Side-chain swaps in a minibinder against a MerR family regulator

The binder covers a largely helical surface on a MerR family transcriptional regulator from Cyanobacteriota. Leucine, valine, methionine and isoleucine side chains make much of this surface nonpolar, with loops and charged residues offering polar partners. The 67-residue binder meets it with an opening loop and two helices.

Target sequence: MSFSLSKTVVSPTGDQLYTFEYAASIAETSITVIEVYVKLGIIEPIGDLLHSCEIARIAQIQRLRQDLGLNLVGAAMVLDMAQEIAQLRAQLKAHQSRPEDGAHPRRTDAL

Starting binder sequence: LEELFKGPGNEPLIEEMLDYIKEGPRRAGAPESVQREVARIADRRLRRFRRRQREFEEIEREFRRRQ

Predicted complex (target, then binder):
Amino acid sequence: MSFSLSKTVVSPTGDQLYTFEYAASIAETSITVIEVYVKLGIIEPIGDLLHSCEIARIAQIQRLRQDLGLNLVGAAMVLDMAQEIAQLRAQLKAHQSRPEDGAHPRRTDAL
Amino acid sequence: LEELFKGPGNEPLIEEMLDYIKEGPRRAGAPESVQREVARIADRRLRRFRRRQREFEEIEREFRRRQ
């Protein structure tokens, strides 16, 4: 078996973990860049492997760098704050429950 | 690695986004306690950003010394 073909490891709990090589391929970057992400605490590996959410995070950061011209640290901050705002909006919506969507009164219209 | 250090500084953009984020709960009519919580989170993120920015600059300086 070639070790170079192993892109994932499945833990006994069913978590699918990925190599830095696979993550770099998906995010169109290098393993060295991913190591900087780890050193800065922007992503958190499990041993030498990454959960799929960390890979998604790398990809989102890469898009923000391209789209907004942010450096790595700035893009990570924007991503984190956007996620926290989404969580807060969900909390506000639960607090303000029923009338947040005035449009839903139409759901009894089957037109 | 060199591609990582390309790109502008972005403190003005981050500060602008921070101000926008702090105003969101007020625009939505959220309670003042929620407004303060959002501001506290934003301030914590700004401090983290500045710490990470310094670490990033150190990494760049070490990379440049090896050139």
């Amino acid at each position: 078996m070639s070790f170079s073909l192993s892109k994932t490891v499945v833990s006994p709990t069913g978590d699918q973990l990925y190599t830095f090589e696979y993550a770099a391929s998906i995010a169109e970057t290098s393993i060295t860049v991913i190591e900087v992400y780890v050193k800065l605490g922007i992503i958190e590996p499990i041993g030498d492997l990454l959960h799929s959410c960390e890979i998604a995070r790398i990809a989102q950061i890469q898009r923000l760098r391209q789209d907004l011209g942010l450096n790595l640290v700035g893009a990570a901050m924007v991503l984190d704050m956007a996620q926290e705002i989404a969580q807060l909006r969900a909390q506000l919506k639960a607090h303000q429950s029923r009338p947040e969507d005035g449009a839903h009164p139409r759901r009894t219209d089957a037109l | 690695l060199e591609e990582l250090f390309k790109g502008p500084g972005n403190e003005p953009l981050i500060e602008e986004m921070l101000d926008y984020i702090k105003e969101g709960p007020r625009r939505a009519g959220a309670p003042e306690s929620v407004q303060r919580e959002v501001a506290r989170i934003a301030d914590r993120r700004l401090r983290r950003f500045r710490r990470r920015q310094r670490e990033f600059e150190e990494i760049e300086r070490e990379f440049r010394r090896r050139q």

All structures and changes in binding described here are computed, and none is confirmed by experiment. Each variant carries one swap in the binder and is compared with the baseline, the best design up to that point.

Variant 1. Is the p.Arg52Tyr variant predicted to bind the target more tightly than the baseline? Result: No; predicted binding is far weaker. In the binder's second helix, Arg52 hydrogen-bonds to the backbone of target Leu40 and Gly41 and rests against target Ile42 and Val73. With tyrosine, the binder cannot be placed reliably, so its contacts are unknown. A rigid ring may fit poorly where a flexible polar chain reaches the target backbone.

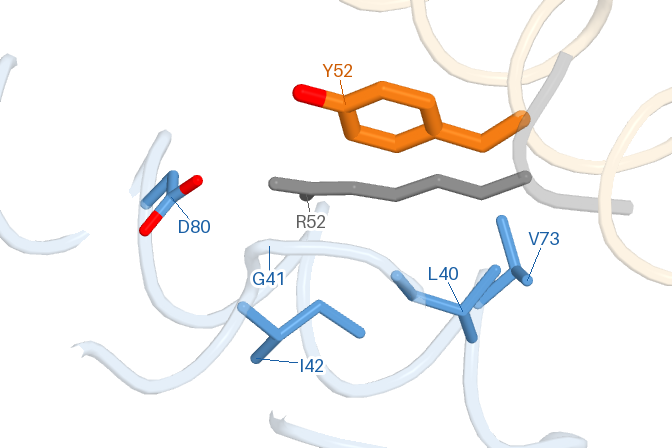
The p.Arg52Tyr swap, with the old side chain in gray, the new one in orange, and target Leu40, Gly41, Ile42, Val73 and Asp80 in blue. Throughout, dashed lines are the polar contacts of just the one model drawn; a bond that most other predictions lack is treated as absent in the text.

Variant 2. How would p.Ala28Arg change the binder's engagement with the target? Result: It leaves modelled engagement about the same. Binder Ala28, in the first helix, has no consistent partner. Arginine here comes near target Arg89, another positive charge, which offers it no attraction. Elsewhere, binder Asn10 shifts its hydrogen bond with target Asn71 to that residue's backbone.

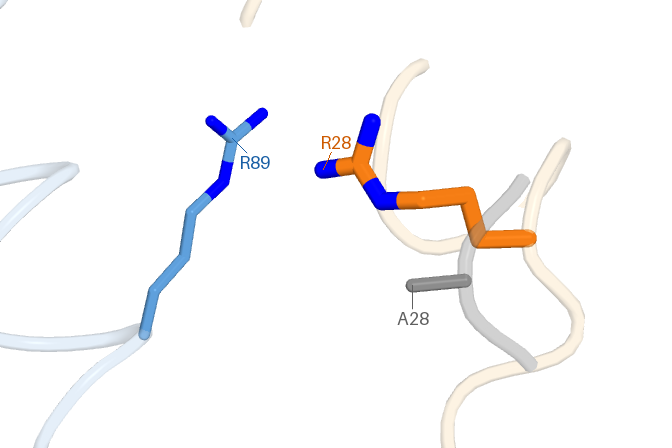
The p.Ala28Arg swap with target Arg89.

Variant 3. Is p.Arg52Gln likely to hurt the interaction? Result: No, the predicted interaction stays about the same, and the baseline keeps arginine. Glutamine retains the hydrogen bond to the backbone of target Leu40 and the contact with Val73, but lets go of target Gly41 and Ile42. It also removes a positive charge near target Arg57, so loss and relief may balance. Binder Asn10 again switches to the backbone of target Asn71.

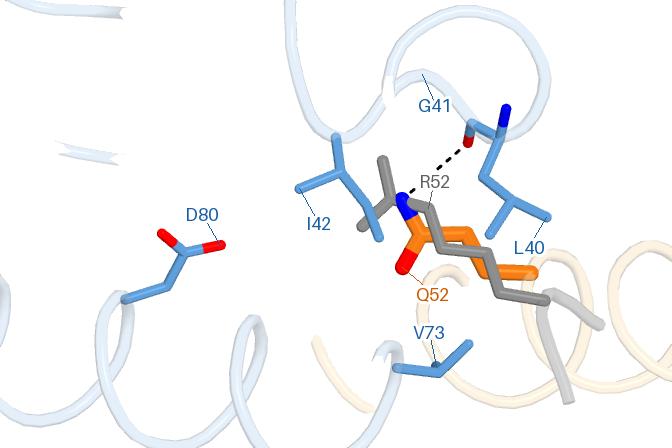
The p.Arg52Gln swap with target Leu40, Gly41, Ile42, Val73 and Asp80.

Variant 4. Gain, loss or no change from p.Asn10Ala? Result: Essentially no change in predicted binding. Asn10, in the binder's opening loop, lies against target Leu70 and hydrogen-bonds to target Asn71. Alanine gives up that bond but touches both Leu70 and Gly74 of the target. Binder Pro8 may compensate, as it now meets target Leu70 and forms a backbone-to-backbone hydrogen bond with Asn71.

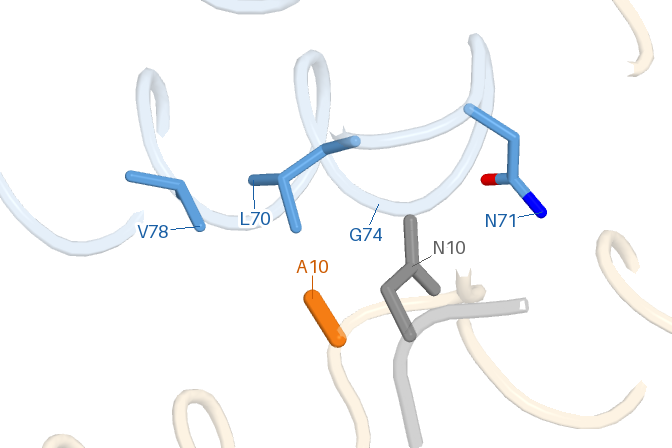
The p.Asn10Ala swap with target Leu70, Asn71, Gly74 and Val78.

Variant 5. Is the p.Ile21Leu variant expected to bind more tightly than the baseline? Result: No, computed binding is essentially unchanged. From the binder's first helix, either side chain sits against target Met81 and Ile85, suggesting that this nonpolar patch accepts both shapes. The hydrogen bond from binder Asn10 to target Asn71 disappears without evident cost.

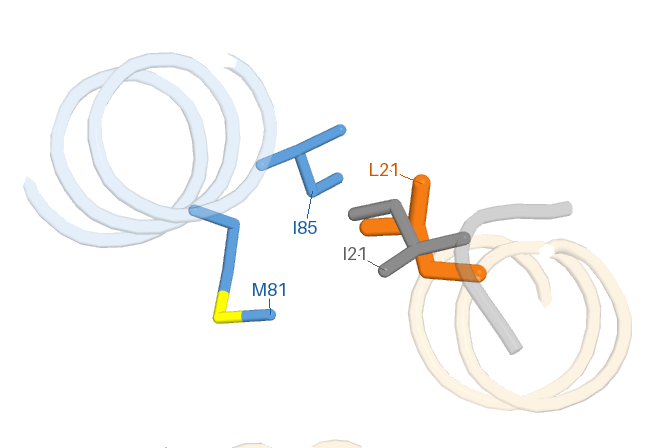
The p.Ile21Leu swap with target Met81 and Ile85.

Variant 6. How would p.Ala30Met alter engagement? Result: Predicted engagement stays much as it is. Ala30, in the loop between the binder's helices, only grazes target Leu92, whereas the longer methionine settles against it. Holding a flexible side chain still on a loop may cost about as much as the contact earns.

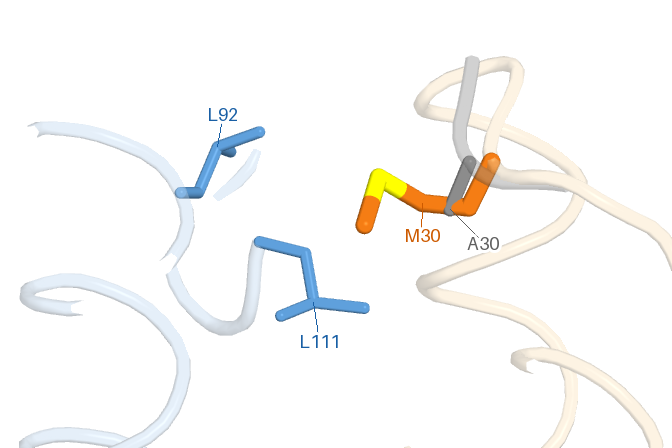
The p.Ala30Met swap with target Leu92 and Leu111.

Variant 7. Is p.Gln53Tyr likely to harm the interaction? Result: Yes, it is predicted to hurt it. Gln53, in the binder's second helix, hydrogen-bonds to target Asn71. The tyrosine variant yields no dependable model of the complex, so the cause is uncertain, but a bulky ring may be unable to reproduce the pairing of two amides.

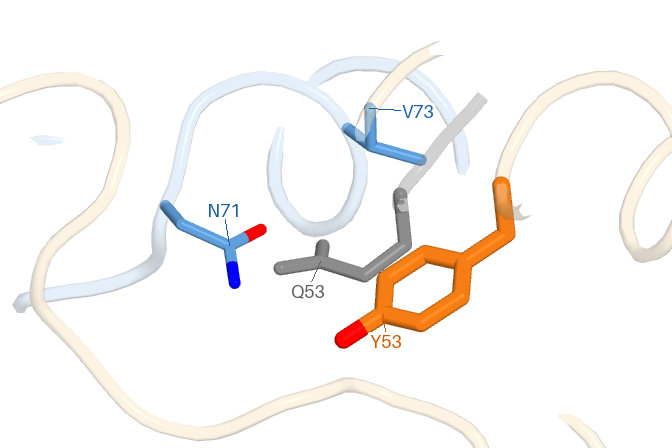
The p.Gln53Tyr swap with target Asn71 and Val73.

Variant 8. Gain, loss or no change from p.Ala28Asn? Result: No appreciable change in modelled binding. Neither alanine nor asparagine holds a lasting contact from this spot in the first helix, so the added amide apparently finds no partner. Binder Leu1 picks up a contact with target Val33, with no evident benefit.

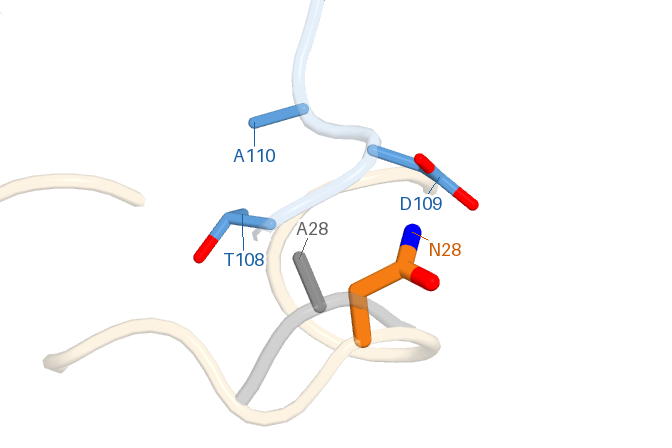
The p.Ala28Asn swap, with the old binder laid onto the new pose and target Thr108, Asp109 and Ala110 drawn.

Variant 9. Is the p.Leu1Ala variant predicted to hold the target more tightly than the baseline? Result: No, predicted binding is about the same. Leucine at the tip of the binder's opening loop touches target Thr32, and alanine loses that contact. Chain ends are often mobile, which may explain why it matters so little.

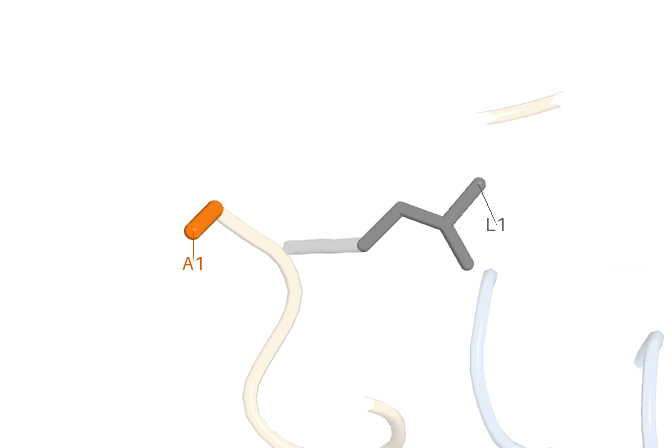
The p.Leu1Ala swap, with the old binder laid onto the new pose and no target residue near enough to draw.

Variant 10. How would p.Gly24Ile change engagement with the target? Result: It greatly strengthens predicted engagement, and this variant becomes the baseline. Gly24, in the binder's first helix, has no side chain and no stable contact. Isoleucine reaches target Ile85 and Leu88, probably burying nonpolar surface, and replacing glycine may also steady the helix. One turn away, binder Tyr20 gains a contact with target Ile85 and a hydrogen bond to target Arg89, while binder Asn10 loses its bond to target Asn71.

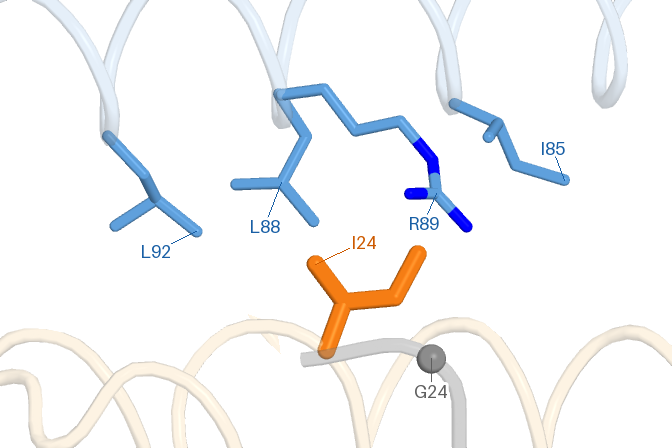
The p.Gly24Ile swap with target Ile85, Leu88, Arg89 and Leu92.

Variant 11. Is p.Phe49Val likely to hurt the interaction? Result: Yes, the predicted damage is large. From the binder's second helix, Phe49 spans target Val73 and Met77, while valine reaches only Met77. Binder Gln53 also loses its hydrogen bond to target Asn71. A new salt bridge between binder Arg52 and target Asp80 does not rescue the variant, which suggests that the ring's broad nonpolar coverage is hard to replace.

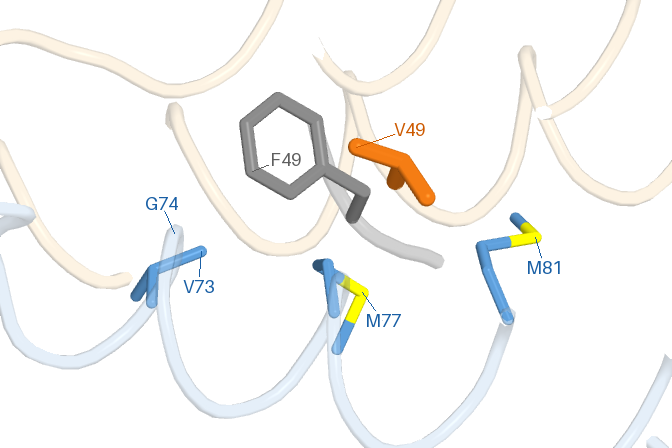
The p.Phe49Val swap with target Val73, Gly74, Met77 and Met81.

Variant 12. Gain, loss or no change from p.Gly9Ala? Result: A gain in predicted binding, and the swap joins Ile24 in the baseline. Gly9, in the binder's opening loop, brushes target Asn71, and alanine makes only glancing contact with target Leu70, Asn71 and Gly74. These contacts do not explain the gain. One possibility is that alanine limits the loop's flexibility.

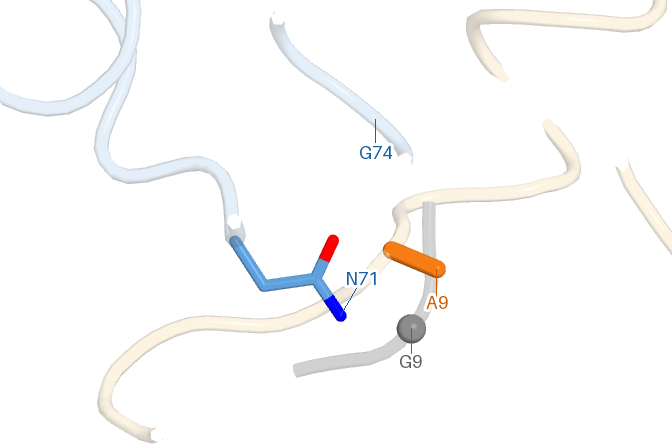
The p.Gly9Ala swap with target Asn71 and Gly74.

Variant 13. Is the p.Ile24Ala variant expected to bind more tightly than the baseline? Result: No; computed binding is weaker. Alanine loses isoleucine's contacts with target Ile85 and Leu88, and binder Tyr20 loses its hydrogen bond to target Arg89. Because alanine suits helices well, this suggests that isoleucine's advantage depends on its reach to the target, beyond any benefit of removing glycine.

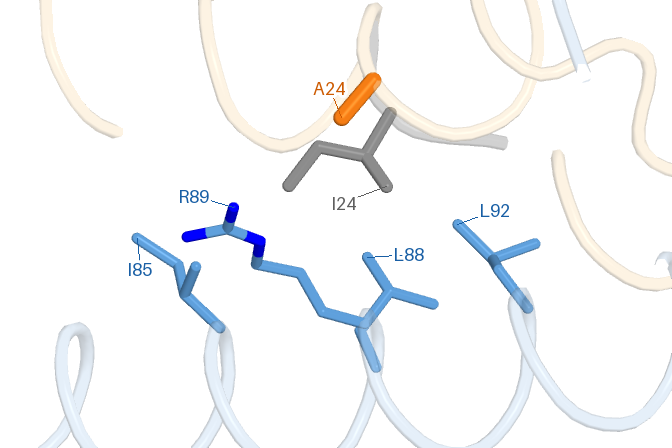
The p.Ile24Ala swap with target Ile85, Leu88, Arg89 and Leu92.

Variant 14. How would p.Arg52Lys affect engagement? Result: It weakens modelled engagement. Lysine keeps the positive charge and the hydrogen bonds to the backbone of target Leu40 and Gly41, but lacks arginine's contacts with target Ile42 and Val73. Charge and hydrogen bonding alone seem insufficient here.

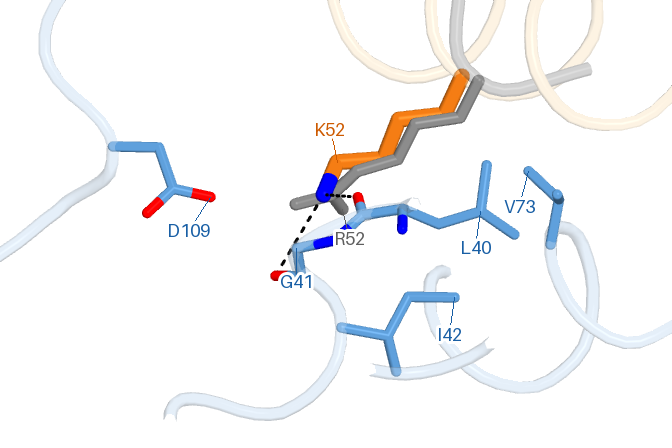
The p.Arg52Lys swap with target Leu40, Gly41, Ile42, Val73 and Asp109.

Variant 15. Is p.Arg52Gln likely to hurt the interaction now that the binder carries Ala9 and Ile24? Result: No, it is predicted to help, and it enters the baseline. Glutamine gives up target Gly41 and Ile42 but keeps the bond to the Leu40 backbone and, unlike lysine, the contact with target Val73. Binder Ile21 gains a contact with target Glu84, and binder Ile59 loses one with target Val36. The same swap makes no clear difference in variant 3, where glutamine has the same partners, so its value appears to depend on the rest of the binder.

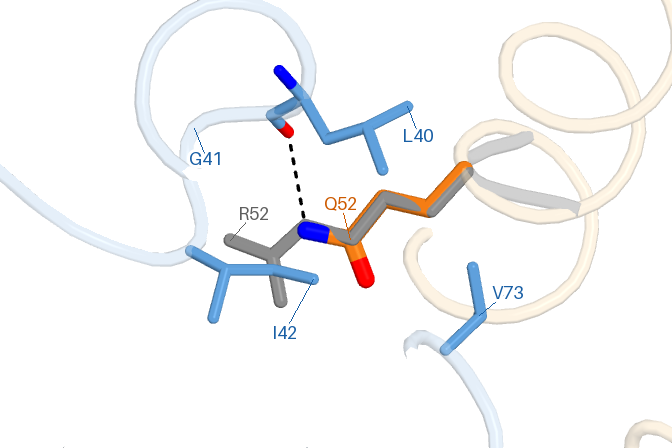
The p.Arg52Gln swap with target Leu40, Gly41, Ile42 and Val73.

Variant 16. Gain, loss or no change from p.Ile24Leu? Result: No real change in predicted binding, so isoleucine stays. Leucine covers the same target Ile85 and Leu88 and also reaches Arg89. Binder Pro25 gains a contact with target Leu92, while binder Arg45 loses one with target Met77. Either large aliphatic side chain appears to fill this site.

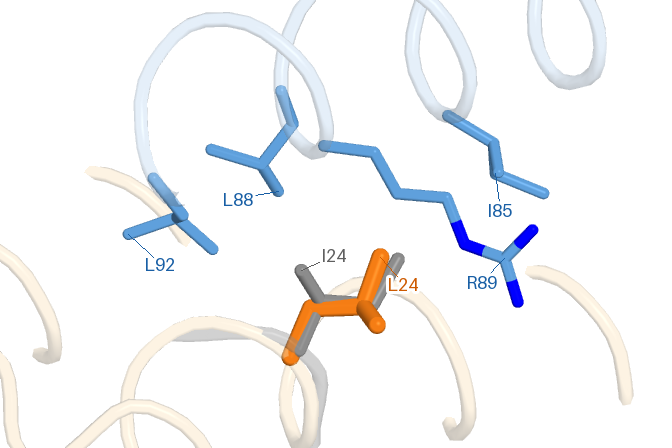
The p.Ile24Leu swap with target Ile85, Leu88, Arg89 and Leu92.

The best design overall is variant 15, which combines p.Gly9Ala, p.Gly24Ile and p.Arg52Gln. It ranks far above the starting binder in the predictions, and its interface is modelled with confidence.

Final binder sequence: LEELFKGPANEPLIEEMLDYIKEIPRRAGAPESVQREVARIADRRLRRFRRQQREFEEIEREFRRRQ

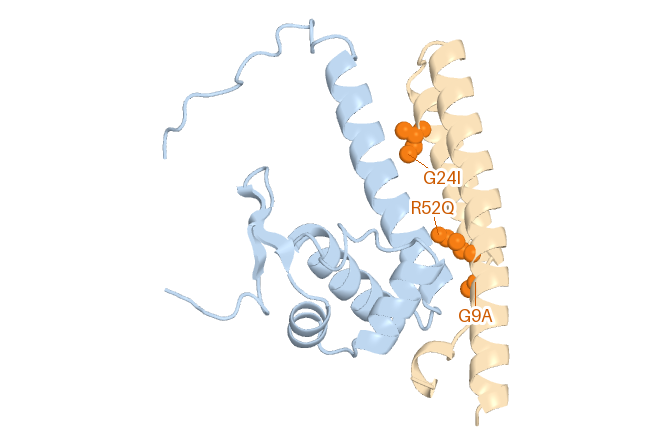
The whole final complex, with the target in pale blue, the binder in pale orange and the side chains that differ from the start as orange spheres.

Against this target, the predictions favor broad nonpolar coverage of the helix that carries target Val73, Met77, Met81, Ile85 and Leu88. Binder position 24 does best with isoleucine or leucine, position 21 accepts either, and position 49 strongly prefers phenylalanine to valine. Binder Ile14, Met17, Leu18, Val38 and Phe56 extend this coverage, and binder Arg45 pairs with target Glu84, although no swap tests these residues.

At the polar sites, the predictions favor glutamine at binder position 53, facing target Asn71. With binder Ala9 and Ile24 in place, they also favor glutamine at 52, where it bonds to the backbone of target Leu40 while touching Val73. In the binder's opening loop, alanine is preferred to glycine at 9. The choices to avoid in the binder are tyrosine at 52 or 53, lysine at 52, valine at 49, and glycine or alanine at 24. The swaps tried at 1, 10, 28 and 30 make little predicted difference.